Mutating an antibody Fv against a helix-turn-helix domain from Acidipropionibacterium jensenii

The starting design was an antibody Fv that sat, mostly through its heavy chain, across two helices and a glycine-containing loop of a helix-turn-helix domain from Acidipropionibacterium jensenii. Every structure and every effect on binding described here came from computation, with no experiment behind it.

Target: MTAQREEFLRTEEASEYLGGIPSGSLRAWRHQRKGPKSFKLGGVVRYRKSDLDAWIAQQYETSVVGDEVVTS

Starting design: VH: QVQLQQPGAELVKPGASVKLSCKASGYPFLLSTMHWVKQRPGRGLEWIGRINPLFGFTKYNEKFKSKATLTVDKPSSTAYMQLSSLTSEDSAVYYCARSEIRLTPSMDYWGQGTTVTVSS VL: QAVVTQESALTTSPGETVTLTCRSSTGAVTTSHKANWVQEKPDHLFTGLIGGTSDRFPGVPARFSGSLIGNKAALTITGAQTEDEAIYFCALSKSFITVFGGGTKLTVL

Computed backbone of the complex, before any changes:
Amino acid sequence: MTAQREEFLRTEEASEYLGGIPSGSLRAWRHQRKGPKSFKLGGVVRYRKSDLDAWIAQQYETSVVGDEVVTS
Amino acid sequence: QVQLQQPGAELVKPGASVKLSCKASGYPFLLSTMHWVKQRPGRGLEWIGRINPLFGFTKYNEKFKSKATLTVDKPSSTAYMQLSSLTSEDSAVYYCARSEIRLTPSMDYWGQGTTVTVSS
Amino acid sequence: QAVVTQESALTTSPGETVTLTCRSSTGAVTTSHKANWVQEKPDHLFTGLIGGTSDRFPGVPARFSGSLIGNKAALTITGAQTEDEAIYFCALSKSFITVFGGGTKLTVL
């Protein structure tokens, strides 16, 4: 069962989806009310892929340092 | 237009350290992970580890944990690998390779490699 | 540590279909291994072909496809061309650790 969990990810799947952010970091951020948006479904923490995408884009925007002069 | 620029060669003495660079361009550096790979003649490829430049998280092949240290410099879009306590076993070609963050660990673009020669 | 095994060499002809395989010492290869196929040409020119088992990277010719066959990951070249002569490595990943196979030297005669 690989491709069918698609819109909602468990914490371990979200870790993998985000390029290896440790599951412990995701859990700690949730406890601190930080990190990607999450919710409980049937008592289990879930992450929506679109919320993970939005969160990583936001982290990129806040972490980008200015371009130095680009010489092609 | 994705480019990973590595120096062609490094000549180093046994026992020293060397810091290899990989300058990325043509893509959002912070939205990808960077892998490092060792190639010795007849030995194929060995994965050394990877770094997530946005968050700084690393993962290493256990064989290389005491040998290699991965870092990044965000402003210059440059990944680094420091190799310590060099011996002749460290003479090899070292590549950087990227994967998009959501496609990690699949490596699509590679640098041309830096040849490290450890000799007295 | 897992050992990833590939054919050491294969020979094919232009226009033929050839399949390279990649197996793991720890058991069947599944989609969770995220099989990654990489081509090495002279002079140390490495190019990714396939990631996530079957996802062809942009710009990779459609004749390259990735799949699972039995207990192995597979790279299939449908209609091989002379420029496909190269060394092909597979990489399998588990728990964010990646292991390369020994590489397959493909000769196209």
């Amino acid at each position: 069962m690989t491709a069918q969990r698609e819109e909602f990810l468990r914490t371990e799947e979200a870790s993998e989806y985000l390029g290896g952010i440790p599951s412990g970091s995701l859990r700690a951020w949730r406890h601190q009310r930080k990190g990607p948006k999450s919710f409980k479904l049937g008592g289990v923490v879930r992450y929506r892929k679109s919320d993970l995408d939005a969160w990583i884009a936001q982290q990129y925007e806040t972490s980008v340092v200015g371009d130095e002069v680009v010489t092609s | 237009q994705v480019q990973l620029q590595q120096p062609g060669a490094e000549l180093v003495k046994p026992g020293a350290s060397v810091k290899l660079s990989c300058k990325a361009s043509g893509y959002p550096f912070l939205l990808s992970t960077m892998h490092w790979v060792k190639q010795r003649p007849g030995r194929g490829l060995e994965w050394i580890g990877r770094i997530n430049p946005l968050f700084g998280f690393t993962k290493y092949n256990e064989k290389f944990k005491s040998k290699a240290t991965l870092t990044v410099d965000k402003p210059s879009s440059t990944a680094y690998m420091q190799l310590s306590s060099l011996t002749s076993e460290d003479s090899a070609v070292y590549y950087c390779a990227r994967s998009e963050i959501r496609l990690t660990p699949s490596m699509d673009y590679w640098g041309q490699g830096t040849t490290v020669t450890v000799s007295s | 540590q897992a050992v990833v095994t590939q054919e050491s060499a294969l020979t094919t002809s232009p226009g033929e279909t050839v399949t390279l395989t990649c197996r793991s010492s720890t058991g069947a290869v599944t989609t969770s291994h995220k099989a990654n196929w990489v081509q090495e040409k002279p002079d140390h020119l490495f190019t990714g072909l396939i990631g996530g088992t079957s996802d062809r990277f942009p710009g990779v010719p459609a004749r390259f496809s990735g799949s699972l066959i039995g207990n192995k990951a597979a790279l299939t070249i449908t209609g091989a061309q002379t420029e496909d002569e190269a060394i092909y490595f597979c990489a399998l990943s588990k728990s964010f650790i990646t292991v390369f196979g020994g590489g397959t030297k493909l000769t196209v005669l």

Numbering is sequential along each chain, not an antibody scheme. In CDR-H1, heavy Pro28, Leu30 and Leu31 gathered around target Tyr60. In CDR-H2, heavy Leu54 met target Gln59, heavy Phe55 covered target Ile21, Trp55, Ile56 and Gln59, and heavy Phe57 lay against target Ile21 and Pro22. In CDR-H3, heavy Ile101 touched target Leu18 and Ile56 and made a backbone hydrogen bond with Gly19, while heavy Arg102 leaned on target Tyr17 and formed a salt bridge with Asp53. Light Phe96 rested against target Glu16 and Gly20.

Each step was made on, and compared with, the best design so far, the incumbent.

The first step, heavy p.Arg102Glu, gave lower predicted affinity. It put a negative charge where arginine had paired with target Asp53, so repulsion is a plausible cause, although the variant could not be placed reliably enough to check.

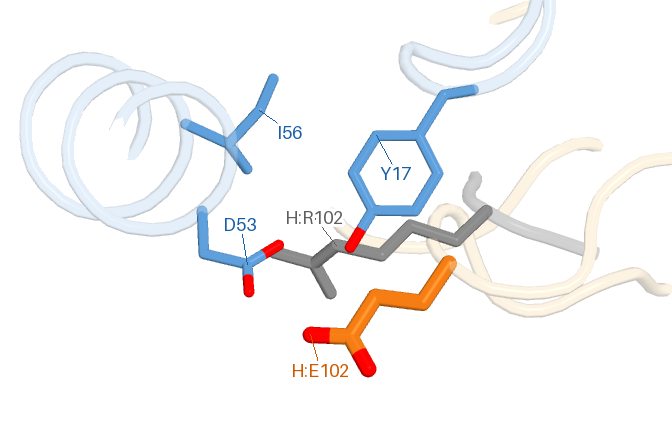
Heavy p.Arg102Glu with target Tyr17, Asp53 and Ile56, showing the old side chain in gray, the new one in orange and target residues in blue. Here and below, any dashes link polar atoms that lie close in one sampled model; some don't hold up in repeat predictions, and the text doesn't count them.

Heavy p.Thr104Pro was predicted to bind better and became the incumbent. Threonine had only grazed target Gly19, and proline made no lasting contact. Elsewhere, heavy Asn52 gained hydrogen bonds to the backbone of target Leu18 and Gly19, and heavy Ile101 traded its hydrogen bond with Gly19 for a packing contact. Proline restricts the backbone, so it may have helped indirectly by shaping CDR-H3.

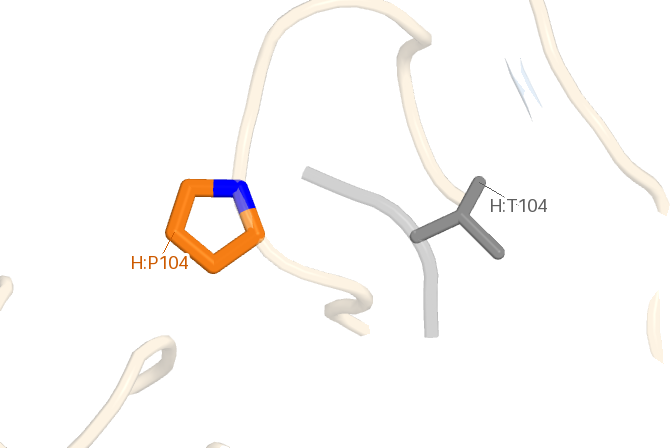
Heavy p.Thr104Pro, with the old binder laid onto the new pose and no target residue near enough to draw.

Next door, heavy p.Pro105Phe produced a large predicted loss. The proline had no consistent contact to lose, and the variant had no trustworthy pose, so the contacts offered no explanation.

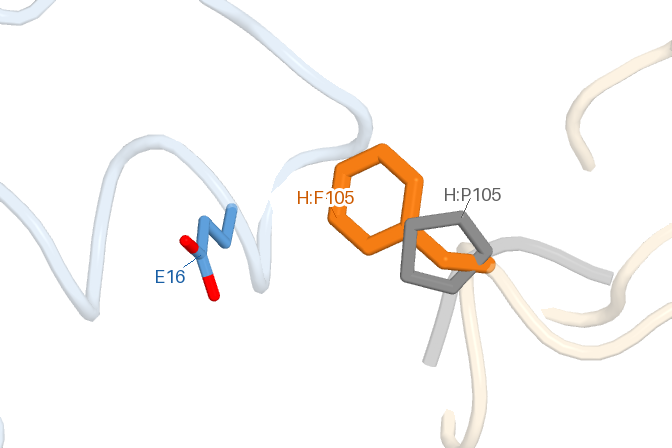
Heavy p.Pro105Phe beside target Glu16.

Combining heavy p.Pro105Phe with light p.Phe96Lys and p.Ile97Thr also left predicted affinity far lower. Of the three original residues, only light Phe96 had engaged the target, at Ser15, Glu16 and Gly20. Lysine could in principle pair with Glu16, but no dependable pose emerged, and the light mutations did not rescue the heavy one.

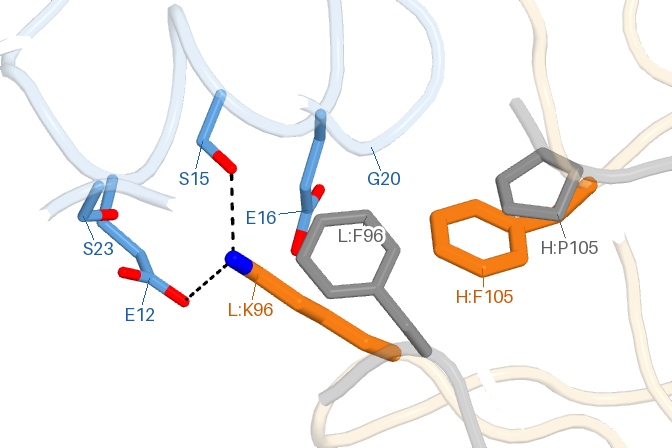
Light p.Phe96Lys and heavy p.Pro105Phe with target Glu12, Ser15, Glu16, Gly20 and Ser23.

Heavy p.Thr33Val and p.Leu103Arg, together with light p.Ser93Ala, brought a predicted gain, and all three passed into the incumbent. Valine sat against target Gly19 as threonine had, with a methyl replacing the hydroxyl. The other two positions had no regular target contact before or after, and light Lys34 lost a salt bridge with target Glu16. The contacts did not account for the gain, and no single mutation could be credited.

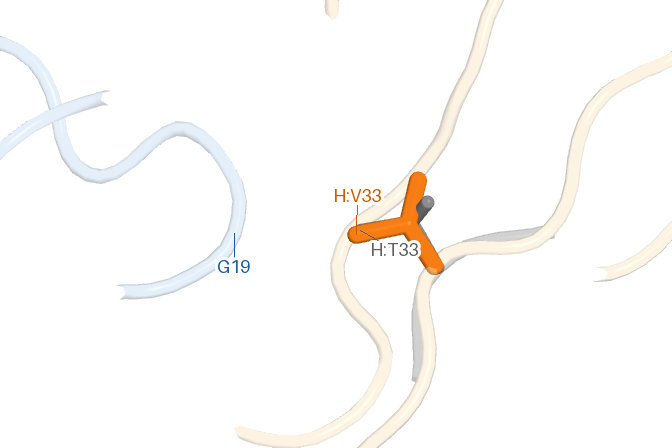
Heavy p.Thr33Val against target Gly19.

With heavy p.Arg102Phe, predicted affinity was lower. Phenylalanine kept the incumbent's backbone hydrogen bond with target Tyr17 and its packing against Tyr17 and Ile56, but heavy Ile101 slipped off Ile56. Together with the glutamate result, this suggested a preference for positive charge near target Asp53, even though the incumbent showed no steady salt bridge there.

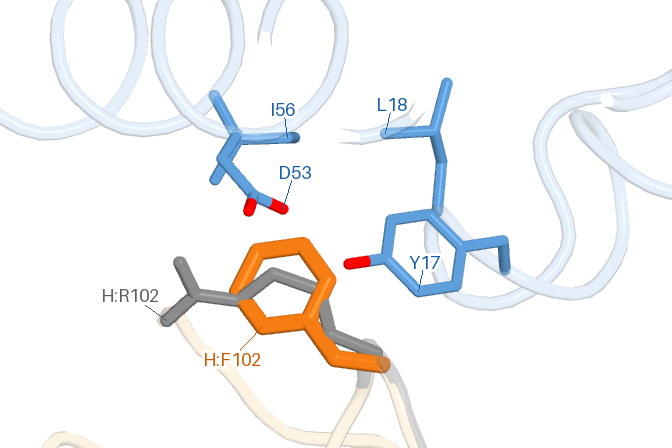
Heavy p.Arg102Phe among target Tyr17, Leu18, Asp53 and Ile56.

Heavy p.Leu30Lys was predicted to bind worse. Leucine had rested on target Tyr60 and Ser63. Lysine kept Tyr60, hydrogen-bonded to the side chain and backbone of Ser63 and formed a salt bridge with target Asp67, while heavy Pro28 lost Tyr60. Polar contacts must compete with water, and these perhaps repaid less than the nonpolar packing they replaced.

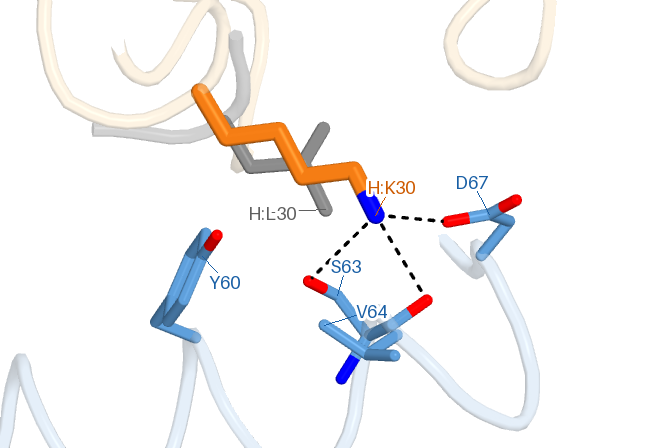
Heavy p.Leu30Lys with target Tyr60, Ser63, Val64 and Asp67.

Light p.His33Asn with light p.Phe96Gly left predicted affinity about the same, so the incumbent stayed. Position 33 did not engage the target in either form, and glycine merely brushed target Glu16 where the ring had packed. The ring apparently contributed little here, unless the other mutation compensated.

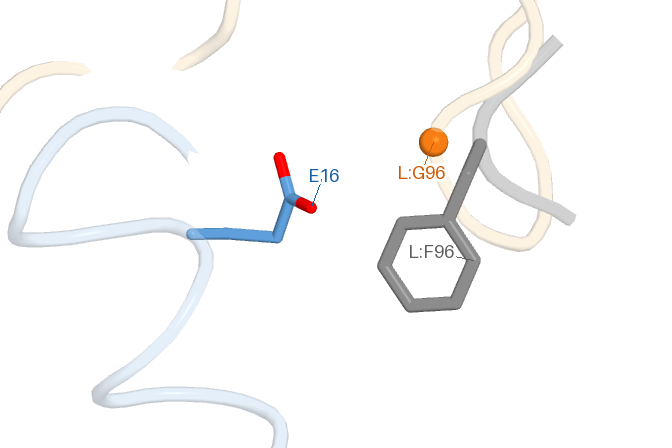
Light p.Phe96Gly near target Glu16.

For heavy p.Pro28Phe, p.Asn52Lys and p.Phe55Ile, the predicted loss was large. The step disturbed three sites at once: proline on target Tyr60, asparagine's hydrogen bonds to the Leu18 and Gly19 backbone, and the ring covering Ile21, Trp55, Ile56 and Gln59. Long lysine might not reproduce those bonds, and isoleucine offers less surface, but the pose was uncertain and the blame could not be divided.

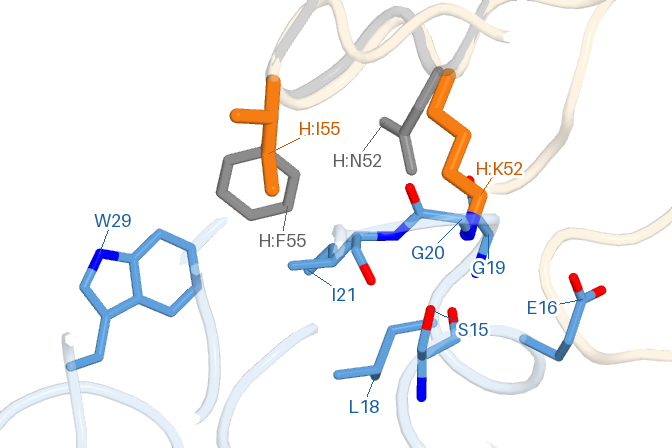
Heavy p.Phe55Ile and p.Asn52Lys, laid onto the earlier design's pose, with target Ser15, Glu16, Leu18, Gly19, Gly20, Ile21 and Trp29.

The pair heavy p.Phe55Met and p.Ile101Gln was predicted to bind far worse. Both original residues had touched target Ile56, with the isoleucine also meeting Leu18 and Gly19. A flexible chain in place of a ring and an amide in place of a hydrocarbon could each weaken this hydrophobic patch, though no reliable pose was available to confirm it.

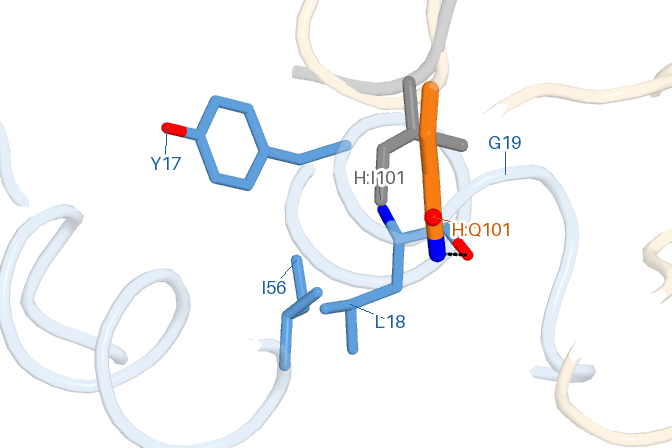
Heavy p.Ile101Gln with target Tyr17, Leu18, Gly19 and Ile56.

Light p.Ser95Asp made no real difference to predicted affinity and was not kept. Neither residue held a contact with the target, so the new charge presumably had little to act on.

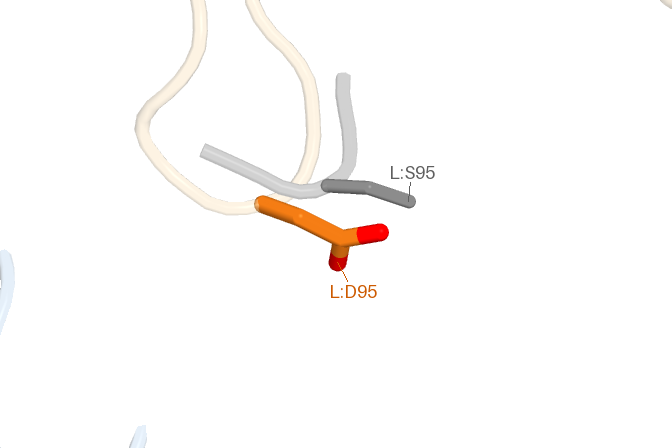
Light p.Ser95Asp, with no target residue close enough to draw.

Predicted affinity was much lower after heavy p.Leu54Gly. Leucine had lain against target Ile56 and Gln59, whereas glycine kept neither contact, and neighbouring heavy Phe55 also lost Ile56. Removing the side chain probably left a gap and loosened CDR-H2.

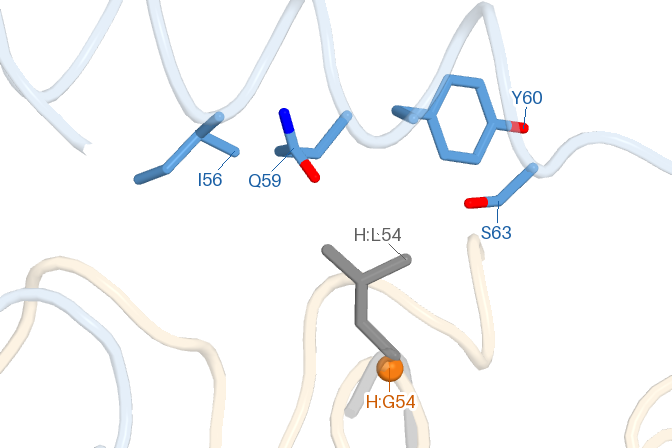
Heavy p.Leu54Gly facing target Ile56, Gln59, Tyr60 and Ser63.

Heavy p.Leu31Ile, heavy p.Asn52Tyr and light p.Phe96Ala together gave a large predicted loss. The old residues had met target Tyr60, the Leu18 and Gly19 backbone, and Glu16 respectively, and the variant's placement was unreliable. Since light position 96 had tolerated glycine, suspicion fell on the heavy mutations, particularly bulky tyrosine so close to the target backbone, but neither was tested alone.

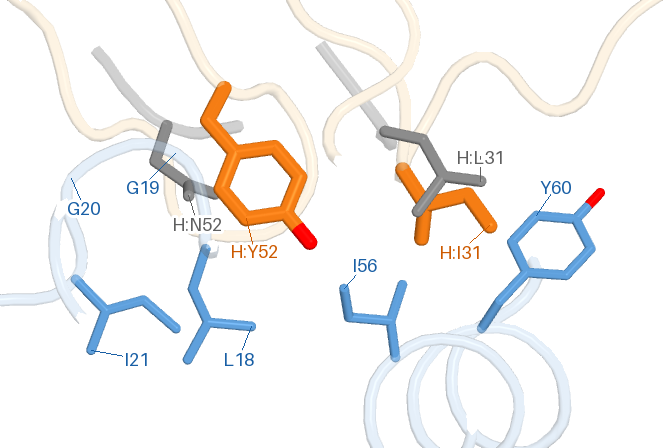
Heavy p.Asn52Tyr and p.Leu31Ile with target Leu18, Gly19, Gly20, Ile21, Ile56 and Tyr60.

Heavy p.Leu54Gln was predicted to bind about as well as the incumbent, which remained. Packing against target Ile56 and Gln59 gave way to hydrogen bonds with the Gln59 backbone and with Ser63. Set beside glycine, this suggested that the position needed a side chain able to reach the helix, whether polar or nonpolar.

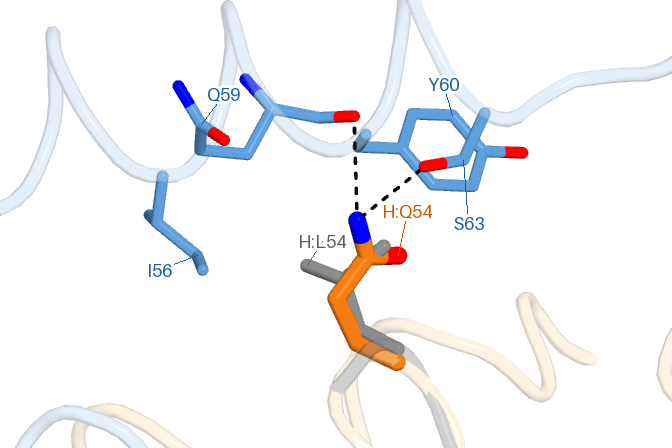
Heavy p.Leu54Gln facing target Ile56, Gln59, Tyr60 and Ser63.

With heavy p.Arg50Tyr, heavy p.Ile101Leu and light p.Phe96Leu, predicted affinity was essentially unchanged, and none was retained. Where arginine had been marginal, tyrosine lay against target Gly20 and hydrogen-bonded to its backbone. Light position 96 shifted from target Glu16 to Gly20. Meanwhile heavy Leu101 only skimmed the residues isoleucine had packed against, and heavy Leu54 and Phe55 lost target Ile56. Gains and losses may have cancelled.

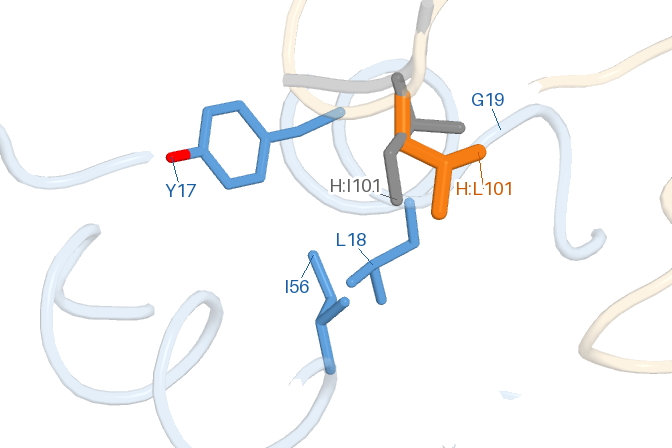
Heavy p.Ile101Leu with target Tyr17, Leu18, Gly19 and Ile56.

Heavy p.Pro28Val plus p.Phe57Ile yielded neither a clear predicted gain nor a loss, leaving the incumbent in place. Valine preserved the contact with target Tyr60. Isoleucine kept target Ile21 but gave up Pro22 and Trp29, and light Lys34 regained its salt bridge with Glu16, possibly offsetting the smaller footprint.

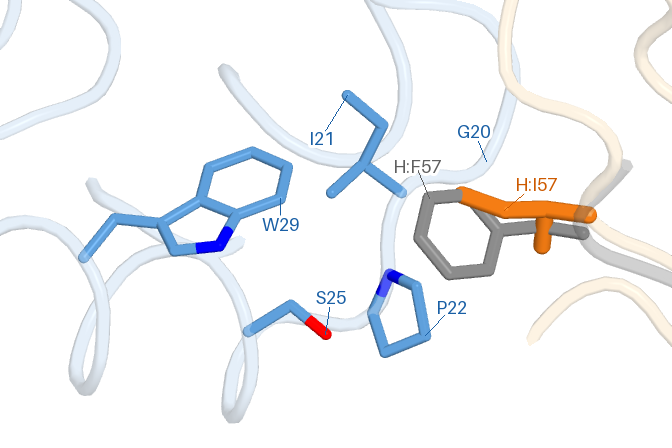
Heavy p.Phe57Ile with target Gly20, Ile21, Pro22, Ser25 and Trp29.

Heavy p.Val33Ile was predicted to bind much worse. Isoleucine still touched target Gly19, but heavy Arg102 lost both its packing and its backbone hydrogen bond with target Tyr17. Threonine and valine are nearly the same size, so the space probably could not take one more carbon without displacing CDR-H3.

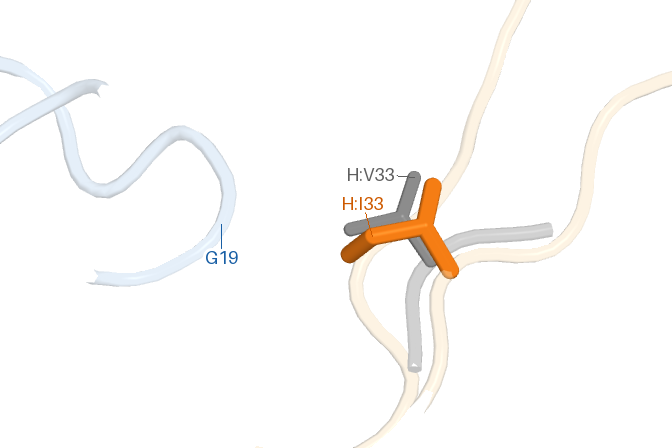
Heavy p.Val33Ile against target Gly19.

Heavy p.Gly56Leu with p.Pro105Phe gave a large predicted gain, making a new incumbent. Leucine had no sustained target contact, but phenylalanine settled against target Glu16, which proline had only grazed. Heavy Pro104 also reached Glu16, heavy Arg50 hydrogen-bonded to the Gly20 backbone, and heavy Ile101 recovered its backbone bond with Gly19. These apparently outweighed heavy Pro28 leaving Tyr60 and heavy Leu54 and Phe55 leaving Ile56. The same phenylalanine had twice accompanied large predicted losses, so its effect seemed to depend on context: heavy Leu56, the three mutations adopted since, or both.

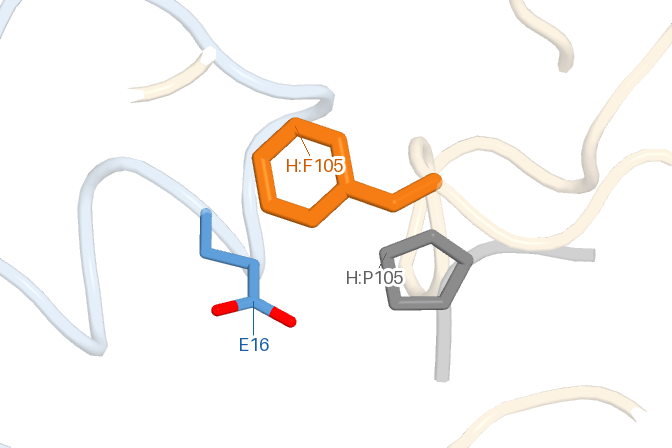
Heavy p.Pro105Phe beside target Glu16.

That design was the best overall, with a confidently modelled interface and far higher predicted affinity than the start. It carried heavy p.Thr33Val, p.Gly56Leu, p.Leu103Arg, p.Thr104Pro and p.Pro105Phe, and light p.Ser93Ala.

Best design: VH: QVQLQQPGAELVKPGASVKLSCKASGYPFLLSVMHWVKQRPGRGLEWIGRINPLFLFTKYNEKFKSKATLTVDKPSSTAYMQLSSLTSEDSAVYYCARSEIRRPFSMDYWGQGTTVTVSS VL: QAVVTQESALTTSPGETVTLTCRSSTGAVTTSHKANWVQEKPDHLFTGLIGGTSDRFPGVPARFSGSLIGNKAALTITGAQTEDEAIYFCALAKSFITVFGGGTKLTVL

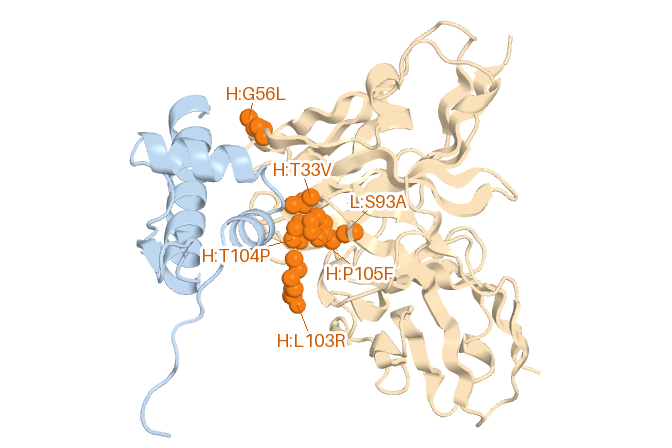
The final complex, with the target in pale blue, the binder in pale orange and side chains differing from the start as orange spheres.

For this target, the predictions favored a close fit around Glu16 to Gly20. That meant a residue no larger than valine at heavy 33, hydrogen bonds from heavy Asn52 and Arg50 to the target backbone, and proline at heavy 104. Phenylalanine at heavy 105 suited target Glu16 only in the later background.

They also favored nonpolar cover for target Leu18, Ile21 and Trp55 from heavy Phe55 and Ile101, though the evidence there came from combined mutations. Heavy 102 preferred arginine near target Asp53, heavy 30 preferred leucine to lysine against Tyr60, and heavy 54 accepted leucine or glutamine. Heavy 28 and 57 and light 33, 95 and 96 looked more forgiving.

The predictions argued against glutamate or phenylalanine at heavy 102, glycine at heavy 54, extra bulk at heavy 33 and, less certainly, large residues at heavy 52. Additional hydrogen bonds and salt bridges did not by themselves raise predicted affinity.